Mutating a minibinder against a Myxococcota thioesterase

The target is a thioesterase from Myxococcota.

Target sequence: MQLLVRFCETDLMGIVHHASYLTYFEAGRVDWLHRRGVSYDDFVKAGIHLPVVEARVRYRKAARFDEQLVVETTCHEIKRATLRFTYRILRDSDLICEGETLLATVSHELGLRRLPDALREVFMRPETPR

Starting binder sequence: GDKVLSIYPYVEEDGSGLVPRVRVELDDDGSHSPENVPFFLYDNKLIPLSEVEILEAKRYDLPEDDVTIVALKVRDKDGKEFVVYARLEN

The two are predicted to dock like this:
Amino acid sequence: MQLLVRFCETDLMGIVHHASYLTYFEAGRVDWLHRRGVSYDDFVKAGIHLPVVEARVRYRKAARFDEQLVVETTCHEIKRATLRFTYRILRDSDLICEGETLLATVSHELGLRRLPDALREVFMRPETPR
Amino acid sequence: GDKVLSIYPYVEEDGSGLVPRVRVELDDDGSHSPENVPFFLYDNKLIPLSEVEILEAKRYDLPEDDVTIVALKVRDKDGKEFVVYARLEN
Repeated sequence: MQLLVRFCETDLMGIVHHASYLTYFEAGRVDWLHRRGVSYDDFVKAGIHLPVVEARVRYRKAARFDEQLVVETTCHEIKRATLRFTYRILRDSDLICEGETLLATVSHELGLRRLPDALREVFMRPETPR
Repeated sequence: GDKVLSIYPYVEEDGSGLVPRVRVELDDDGSHSPENVPFFLYDNKLIPLSEVEILEAKRYDLPEDDVTIVALKVRDKDGKEFVVYARLEN
């Protein structure tokens, strides 16, 4: 998935804020789901939210305003009530950032629940052609 | 060369209850200080503990997933209430 670094994602020196990389990871997850024919809204309609409960970000090189980045997203692990995604962010094939997120499946404000089998199948599904 | 800095928010339990923390690791030498700045992770943002009031907390043990998760109901300085989730680390 490709994105262009926006000014609001950078500090006064035009360097991407550390926390902005978390939004790039989210964009990667959204794209990963879209390639499988679903949106995050489809989970919400089924009463499922997928909050990030842990994130690791490894900052190897700075990215700057107006640079083109590629976000590579992998669903690394699917458990009963948690999902782990991994990410690589590239600029012209140069690895600038990598990380992972752990997501939990929740059904209401304070409740965790098992991922329903129908939604679990989405994570095992191959990409659809675009 | 490359500078590697790992940042991951977590929740720690101590004698005073549940304490949100951020672990910072420098992969090139392996050293870090996990108590430097307390944050939550919400909507892919790091939210400092000083910017919210914790209203409720609930712990979920998920042994099949080998994880414990804490749900925290918080209120920000604008009076907005929301729930943050974090992995409990001991």

Nothing here was measured in an experiment: structures and binding effects alike are computed predictions.

Q: What do K3M, Y8L and D65F together do to the starting binder?

A: The predicted effect is strongly negative, so the starting binder remains the parent. Its loop residue D65 hydrogen-bonds to the target's backbone at R80, A81 and T82, while Y8 rests on target E54 and K3 hardly participates. The mutant cannot be placed reliably. A phenylalanine side chain cannot make those bonds, so D65F is the likeliest cause, though it is not tested alone.

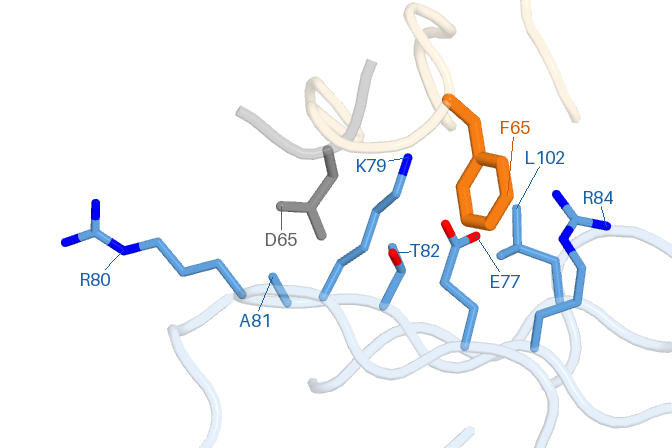
D65F, overlaid on the parent's pose near target R80, A81 and T82, with the old side chain gray, the new one orange and target residues blue. Throughout, dashed lines are the polar contacts of just the one model drawn; the text goes by what most predictions agree on, which may be fewer bonds.

Q: How does a design with L5M, Y8R and E25L fare?

A: Its predicted effect is neutral, and the parent stays. Binder M5 still lies against target Y59 and adds a backbone hydrogen bond to V57. However, binder R8 brings a positive charge near target R56, and contacts with target E109 and L110 are lost. Gains and losses may cancel.

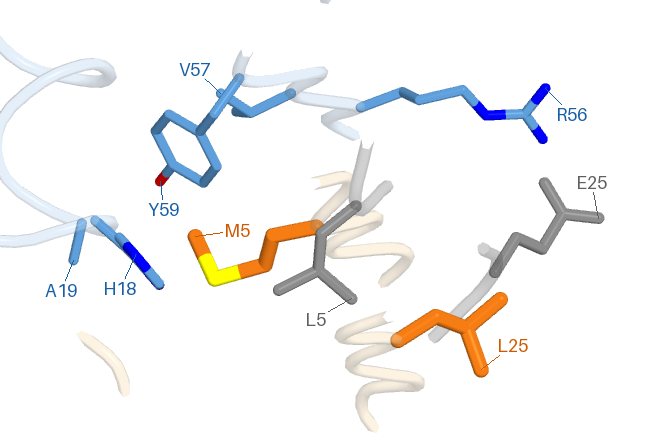
L5M and E25L with target H18, R56, V57 and Y59.

Q: What about V83A alone?

A: The prediction hardly moves, and the mutation is not kept. Binder V83 sits against target E109 and L110, whereas alanine only grazes L110. That packing appears to contribute little.

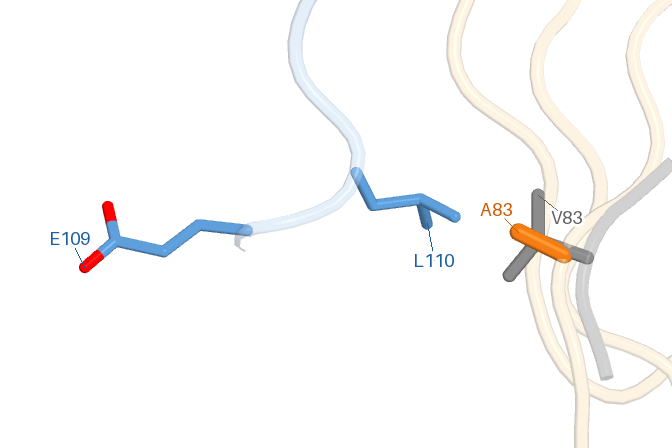
V83A beside target E109 and L110.

Q: What follows from L5N?

A: This design is predicted to be neutral, leaving the parent in place. The binder's leucine covers target H18 and Y59. Asparagine gives up that packing, but its backbone hydrogen-bonds with target R58 and Y59, which may compensate.

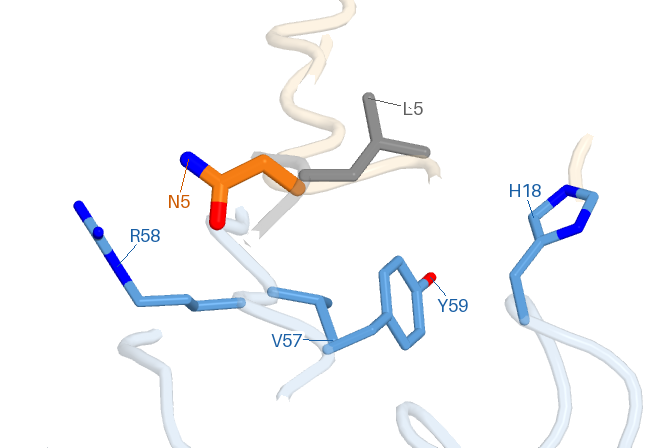
L5N near target H18, R58 and Y59.

Q: Suppose we combine D27E, L46E and E56R. What happens?

A: The predicted effect is negligible, and none is retained. Binder E27 gains a salt bridge to target R58 and binder E46 a hydrogen bond to target H18, while position 56 mostly leaves target L110. New polar contacts may only repay the cost of stripping water from the charged groups.

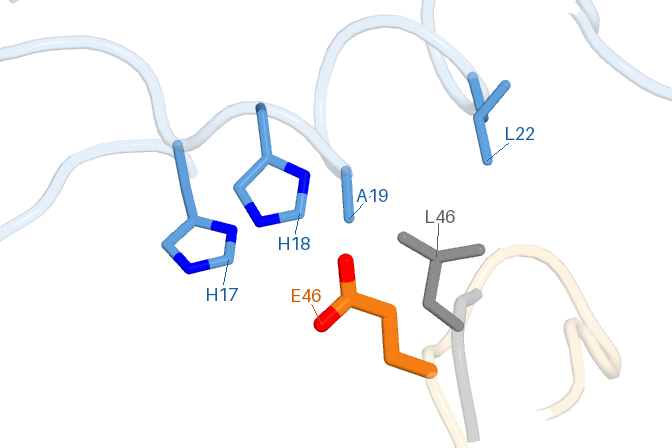
L46E with target H18, A19 and L22.

Q: What does P9V do in the binder's first strand?

A: The predicted effect is positive, and this design becomes the parent. Proline only brushes target V53 to A55, and it has no backbone NH to donate. Valine has one, suits a strand, and forms a backbone hydrogen bond with target A55. Better strand pairing probably explains the gain, which comes despite lost contacts with target E109 and L110.

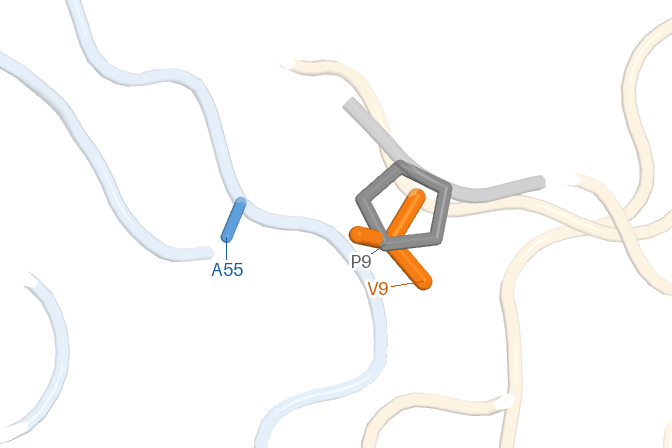
P9V beside target A55.

Q: With V9 in place, what is the effect of Y85V?

A: It is negative in the prediction, so tyrosine stays. Binder Y85, in the eighth strand, lies on target P51 and V106. Valine touches both and adds V53, while binder E64 slips off target R80. The local contacts do not explain the decline, though a small side chain may cover this nonpolar patch less fully than a ring.

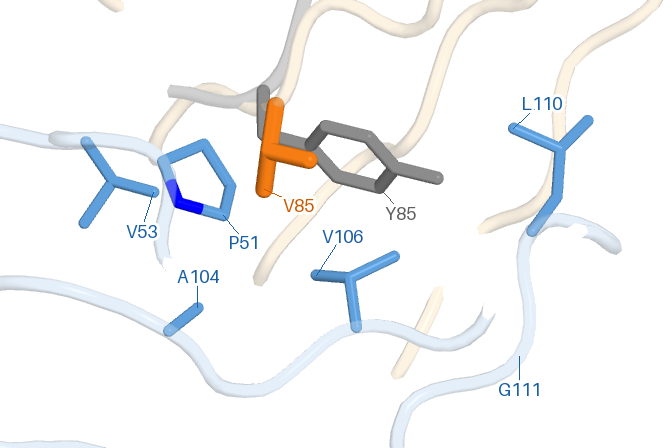
Y85V among target P51, V53 and V106.

Q: And Y85F at the same position?

A: The predicted effect is neutral, and the parent is unchanged. Phenylalanine keeps the packing against target P51 and V106 and also reaches L110. Set beside valine, this suggests that the ring matters and the hydroxyl is dispensable.

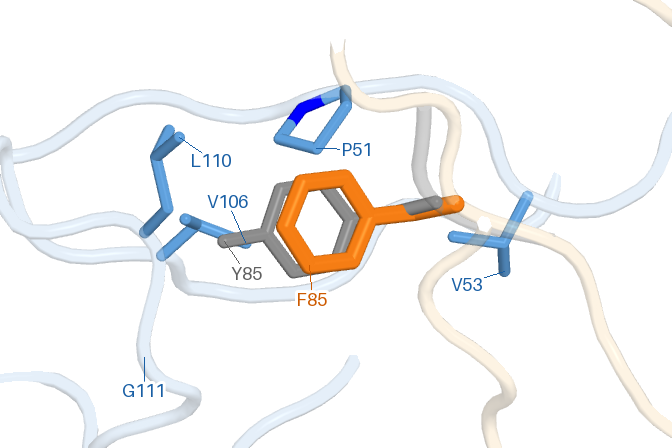
Y85F among target P51, V106 and L110.

Q: How do N44S, D65I and I69L work out?

A: They have a large negative predicted effect and are dropped. In the parent, N44 hydrogen-bonds to target E26, I69 contacts target V53 and L112, and D65 holds the target's K79 to T82 segment. No dependable pose emerges for the mutant. Losing the aspartate's hydrogen bonds is again a plausible cause, although the other mutations may contribute.

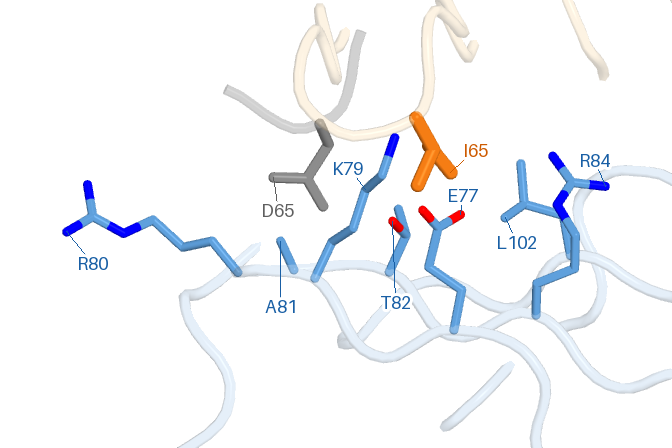
D65I, overlaid on the parent's pose, near target K79, R80, A81 and T82.

Q: What comes of L41F, L62E and I69L?

A: The design comes out negative in the prediction and is set aside. Each new residue gains something: F41 reaches target L22, E62 forms a salt bridge with target R114, and L69 adds target A104. Yet binder D65 loses its backbone bond to target K79 and its packing on T82, and binder R87 nears the like-charged target R84. Those disturbances may outweigh the additions.

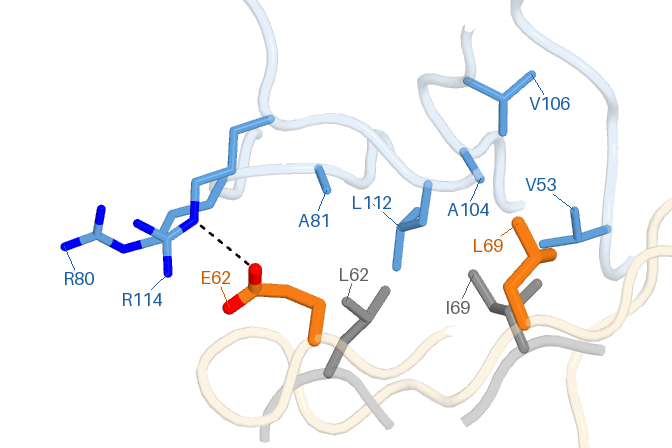
I69L and L62E with target V53, A81, A104, L112 and R114.

Q: What would you expect from S6G, V24Y and A86Q?

A: The predicted effect is strongly positive, and all three enter the parent. Binder V24, in the second strand, has no lasting target contact, but tyrosine reaches the target's helical H18, packing against it and forming a hydrogen bond. Positions 6 and 86 only skim the target before and after. The binder's first strand also adjusts: V4 moves from target R58 to Y59, I7 gains target V57, and Y8 hydrogen-bonds to target E54. The new tyrosine is an attractive explanation, but its share cannot be separated.

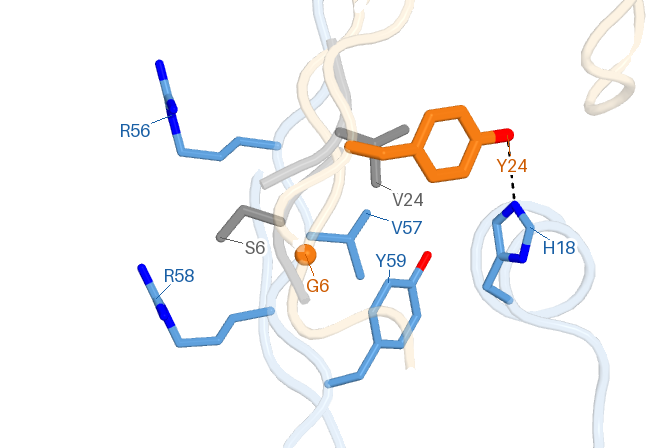
S6G and V24Y with target H18, V57, R58 and Y59.

Q: Where does I7L take this parent?

A: The predicted effect is essentially nil, so this design is not adopted. Both residues pair with the backbone of target V57 and lie against V57 and Y59. Either hydrophobic shape seems to fit.

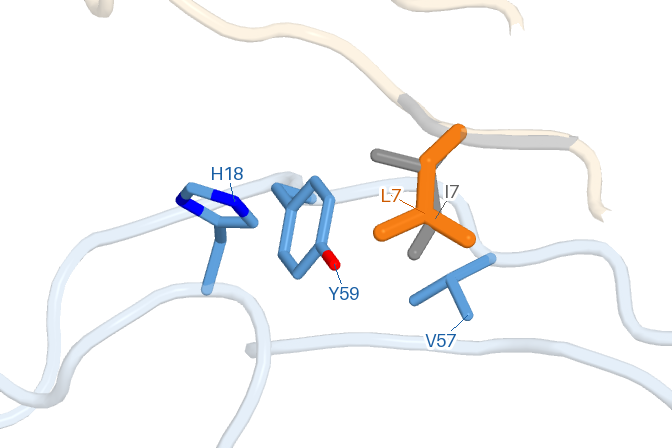
I7L beside target V57 and Y59.

Q: What happens with K3R?

A: This mutation has a positive predicted effect and is carried forward. Lysine makes no persistent contact, whereas arginine hydrogen-bonds to the backbone of target R60. Its guanidinium group, rich in hydrogen-bond donors, may help secure this end of the binder's first strand.

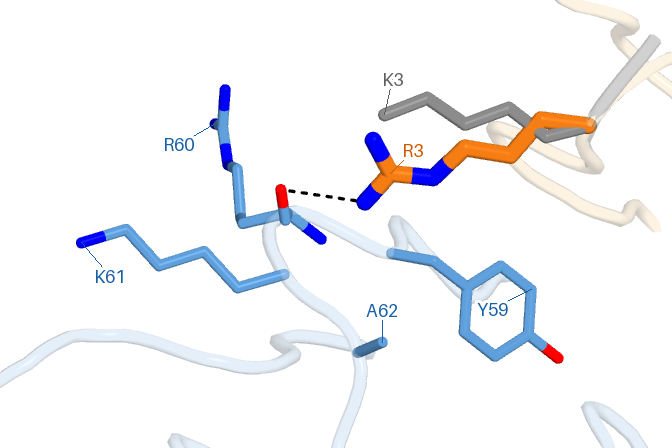
K3R near target Y59, R60 and K61.

Q: How does Y85R compare with the parent?

A: The predicted effect is negative, and Y85 is retained. Arginine keeps target V106 but loses P51, and binder D65 stops packing against target A81. A flexible, charged side chain is probably a poor substitute for a ring on this nonpolar surface.

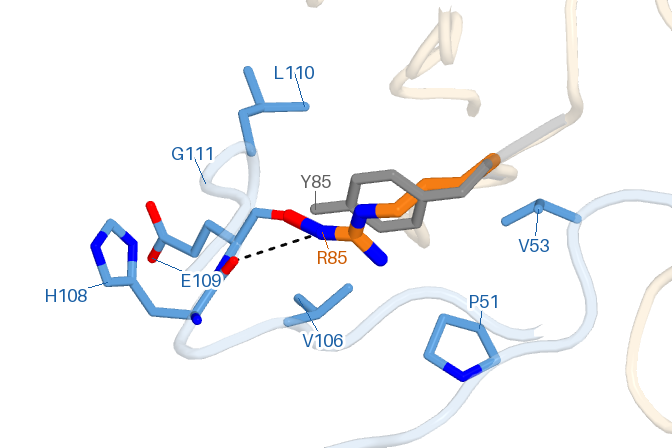
Y85R with target P51, V53 and V106.

Q: What does L5A do?

A: Its predicted effect is negative, so leucine stays. The backbone bond to target Y59 survives, but binder I7 loses its packing on Y59, and binder N44 and L46 lose target L22. Since methionine and asparagine are tolerated in an earlier parent, alanine may simply be too small to support the surrounding arrangement.

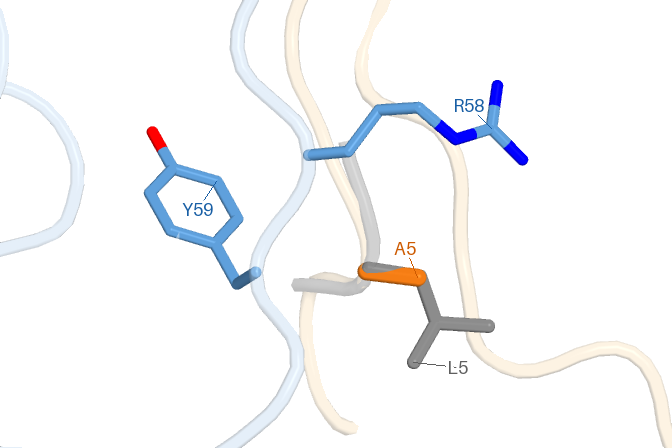
L5A beside target R58 and Y59.

Q: What if I7L comes with V11A and Y60E?

A: Together they give a positive predicted effect and form the new parent. Binder L7 keeps the isoleucine's contacts, position 11 stays clear of the target, and E60 rests on target L112 as tyrosine does. Nearby, binder E64 gains a salt bridge to target R114 and L62 settles against target A81, although some packing on target A19, L22 and P51 goes. Because I7L alone is neutral, the benefit probably involves the other mutations.

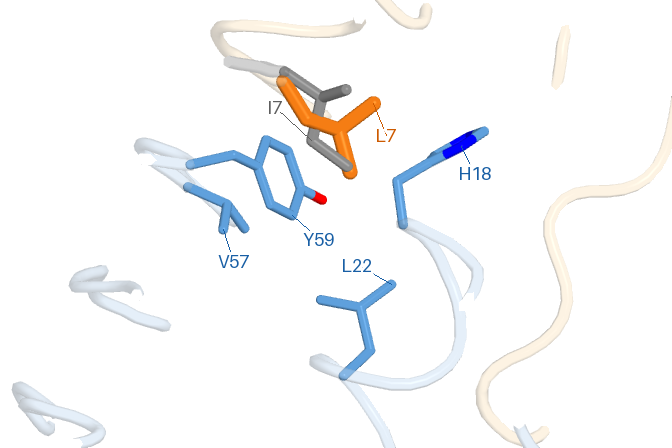
I7L with target H18, L22, V57 and Y59.

Q: How about E25I, E64S and Q86E?

A: The prediction is negative, and the parent stands. Two salt bridges disappear, from binder E25 to target R58 and from binder E64 to target R114, while position 86 remains marginal. Losing acidic partners for those arginines is a reasonable explanation, though neither loss is isolated.

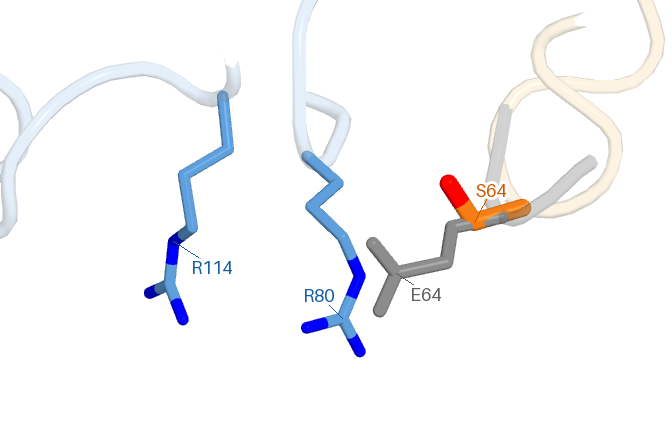
E64S near target R80 and R114.

Q: What results from L7A, Q86M and R87M?

A: The predicted effect is sharply negative, and the design is discarded. Binder positions 7 and 87 keep their backbone bonds, but A7 no longer packs against target V57 and Y59, and M87 cannot form the salt bridge to target E54. Position 86 still hardly touches, and binder Y24 loses its hydrogen bond to target H18. Backbone pairing apparently needs side-chain support.

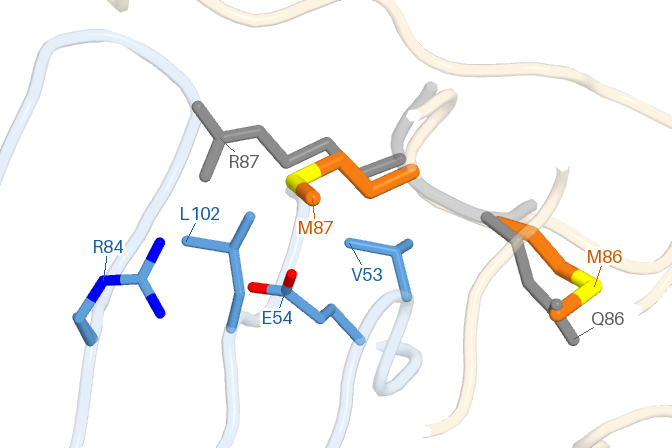
R87M and Q86M with target V53, E54 and R84.

Q: What do L5I, L26Y and Y85R do together?

A: A strongly negative effect is predicted, and the parent is kept. In the parent, L5 pairs with the backbone of target Y59, L26 has no regular target contact, and Y85 lies on target V106 and L112. The mutant's placement is too uncertain to read contacts from. Y85R is unfavorable alone and probably contributes here.

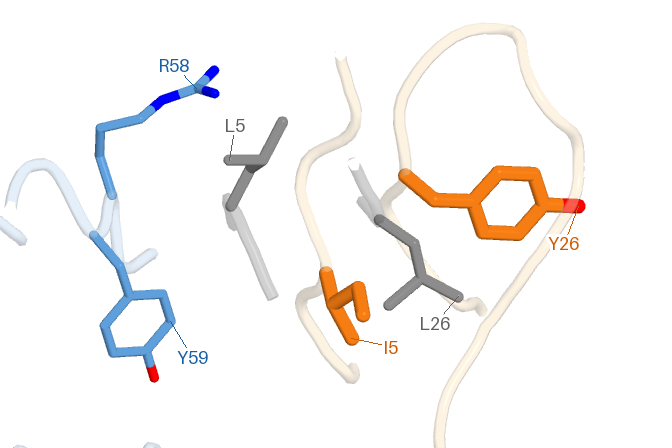
L5I and L26Y, overlaid on the parent's pose, near target R58 and Y59.

The best design overall carries K3R, S6G, I7L, P9V, V11A, V24Y, Y60E and A86Q. Its predicted effect relative to the start is strongly positive, and its interface is modelled with confidence.

Final sequence: GDRVLGLYVYAEEDGSGLVPRVRYELDDDGSHSPENVPFFLYDNKLIPLSEVEILEAKREDLPEDDVTIVALKVRDKDGKEFVVYQRLEN

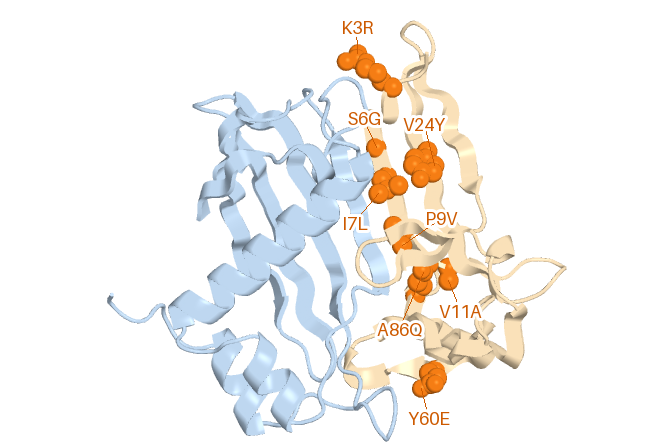
The whole final complex, with the target pale blue, the binder pale orange and side chains that differ from the start as orange spheres.

Against this target, the predictions favor a binder whose first strand pairs with target A55, V57 and Y59 through positions 9, 7 and 5. That suggests a residue with a backbone NH at 9, leucine or isoleucine at 7, and something larger than alanine at 5. Arginine at binder position 3 is favored, although its hydrogen bond is not among the final design's main contacts. Tyrosine at 24, reaching target H18, belongs to a strongly favored combination with G6 and Q86.

Elsewhere, the predictions favor an aromatic ring at binder position 85, against target V106. On the less direct evidence of combined mutations, they also favor keeping binder D65 against target K79 to T82, binder E25 and E64 opposite target R58 and R114, and binder R87 opposite target E54. They argue against hydrophobic replacements for D65, small or charged residues at 85, and new contacts that come at the expense of established hydrogen bonds.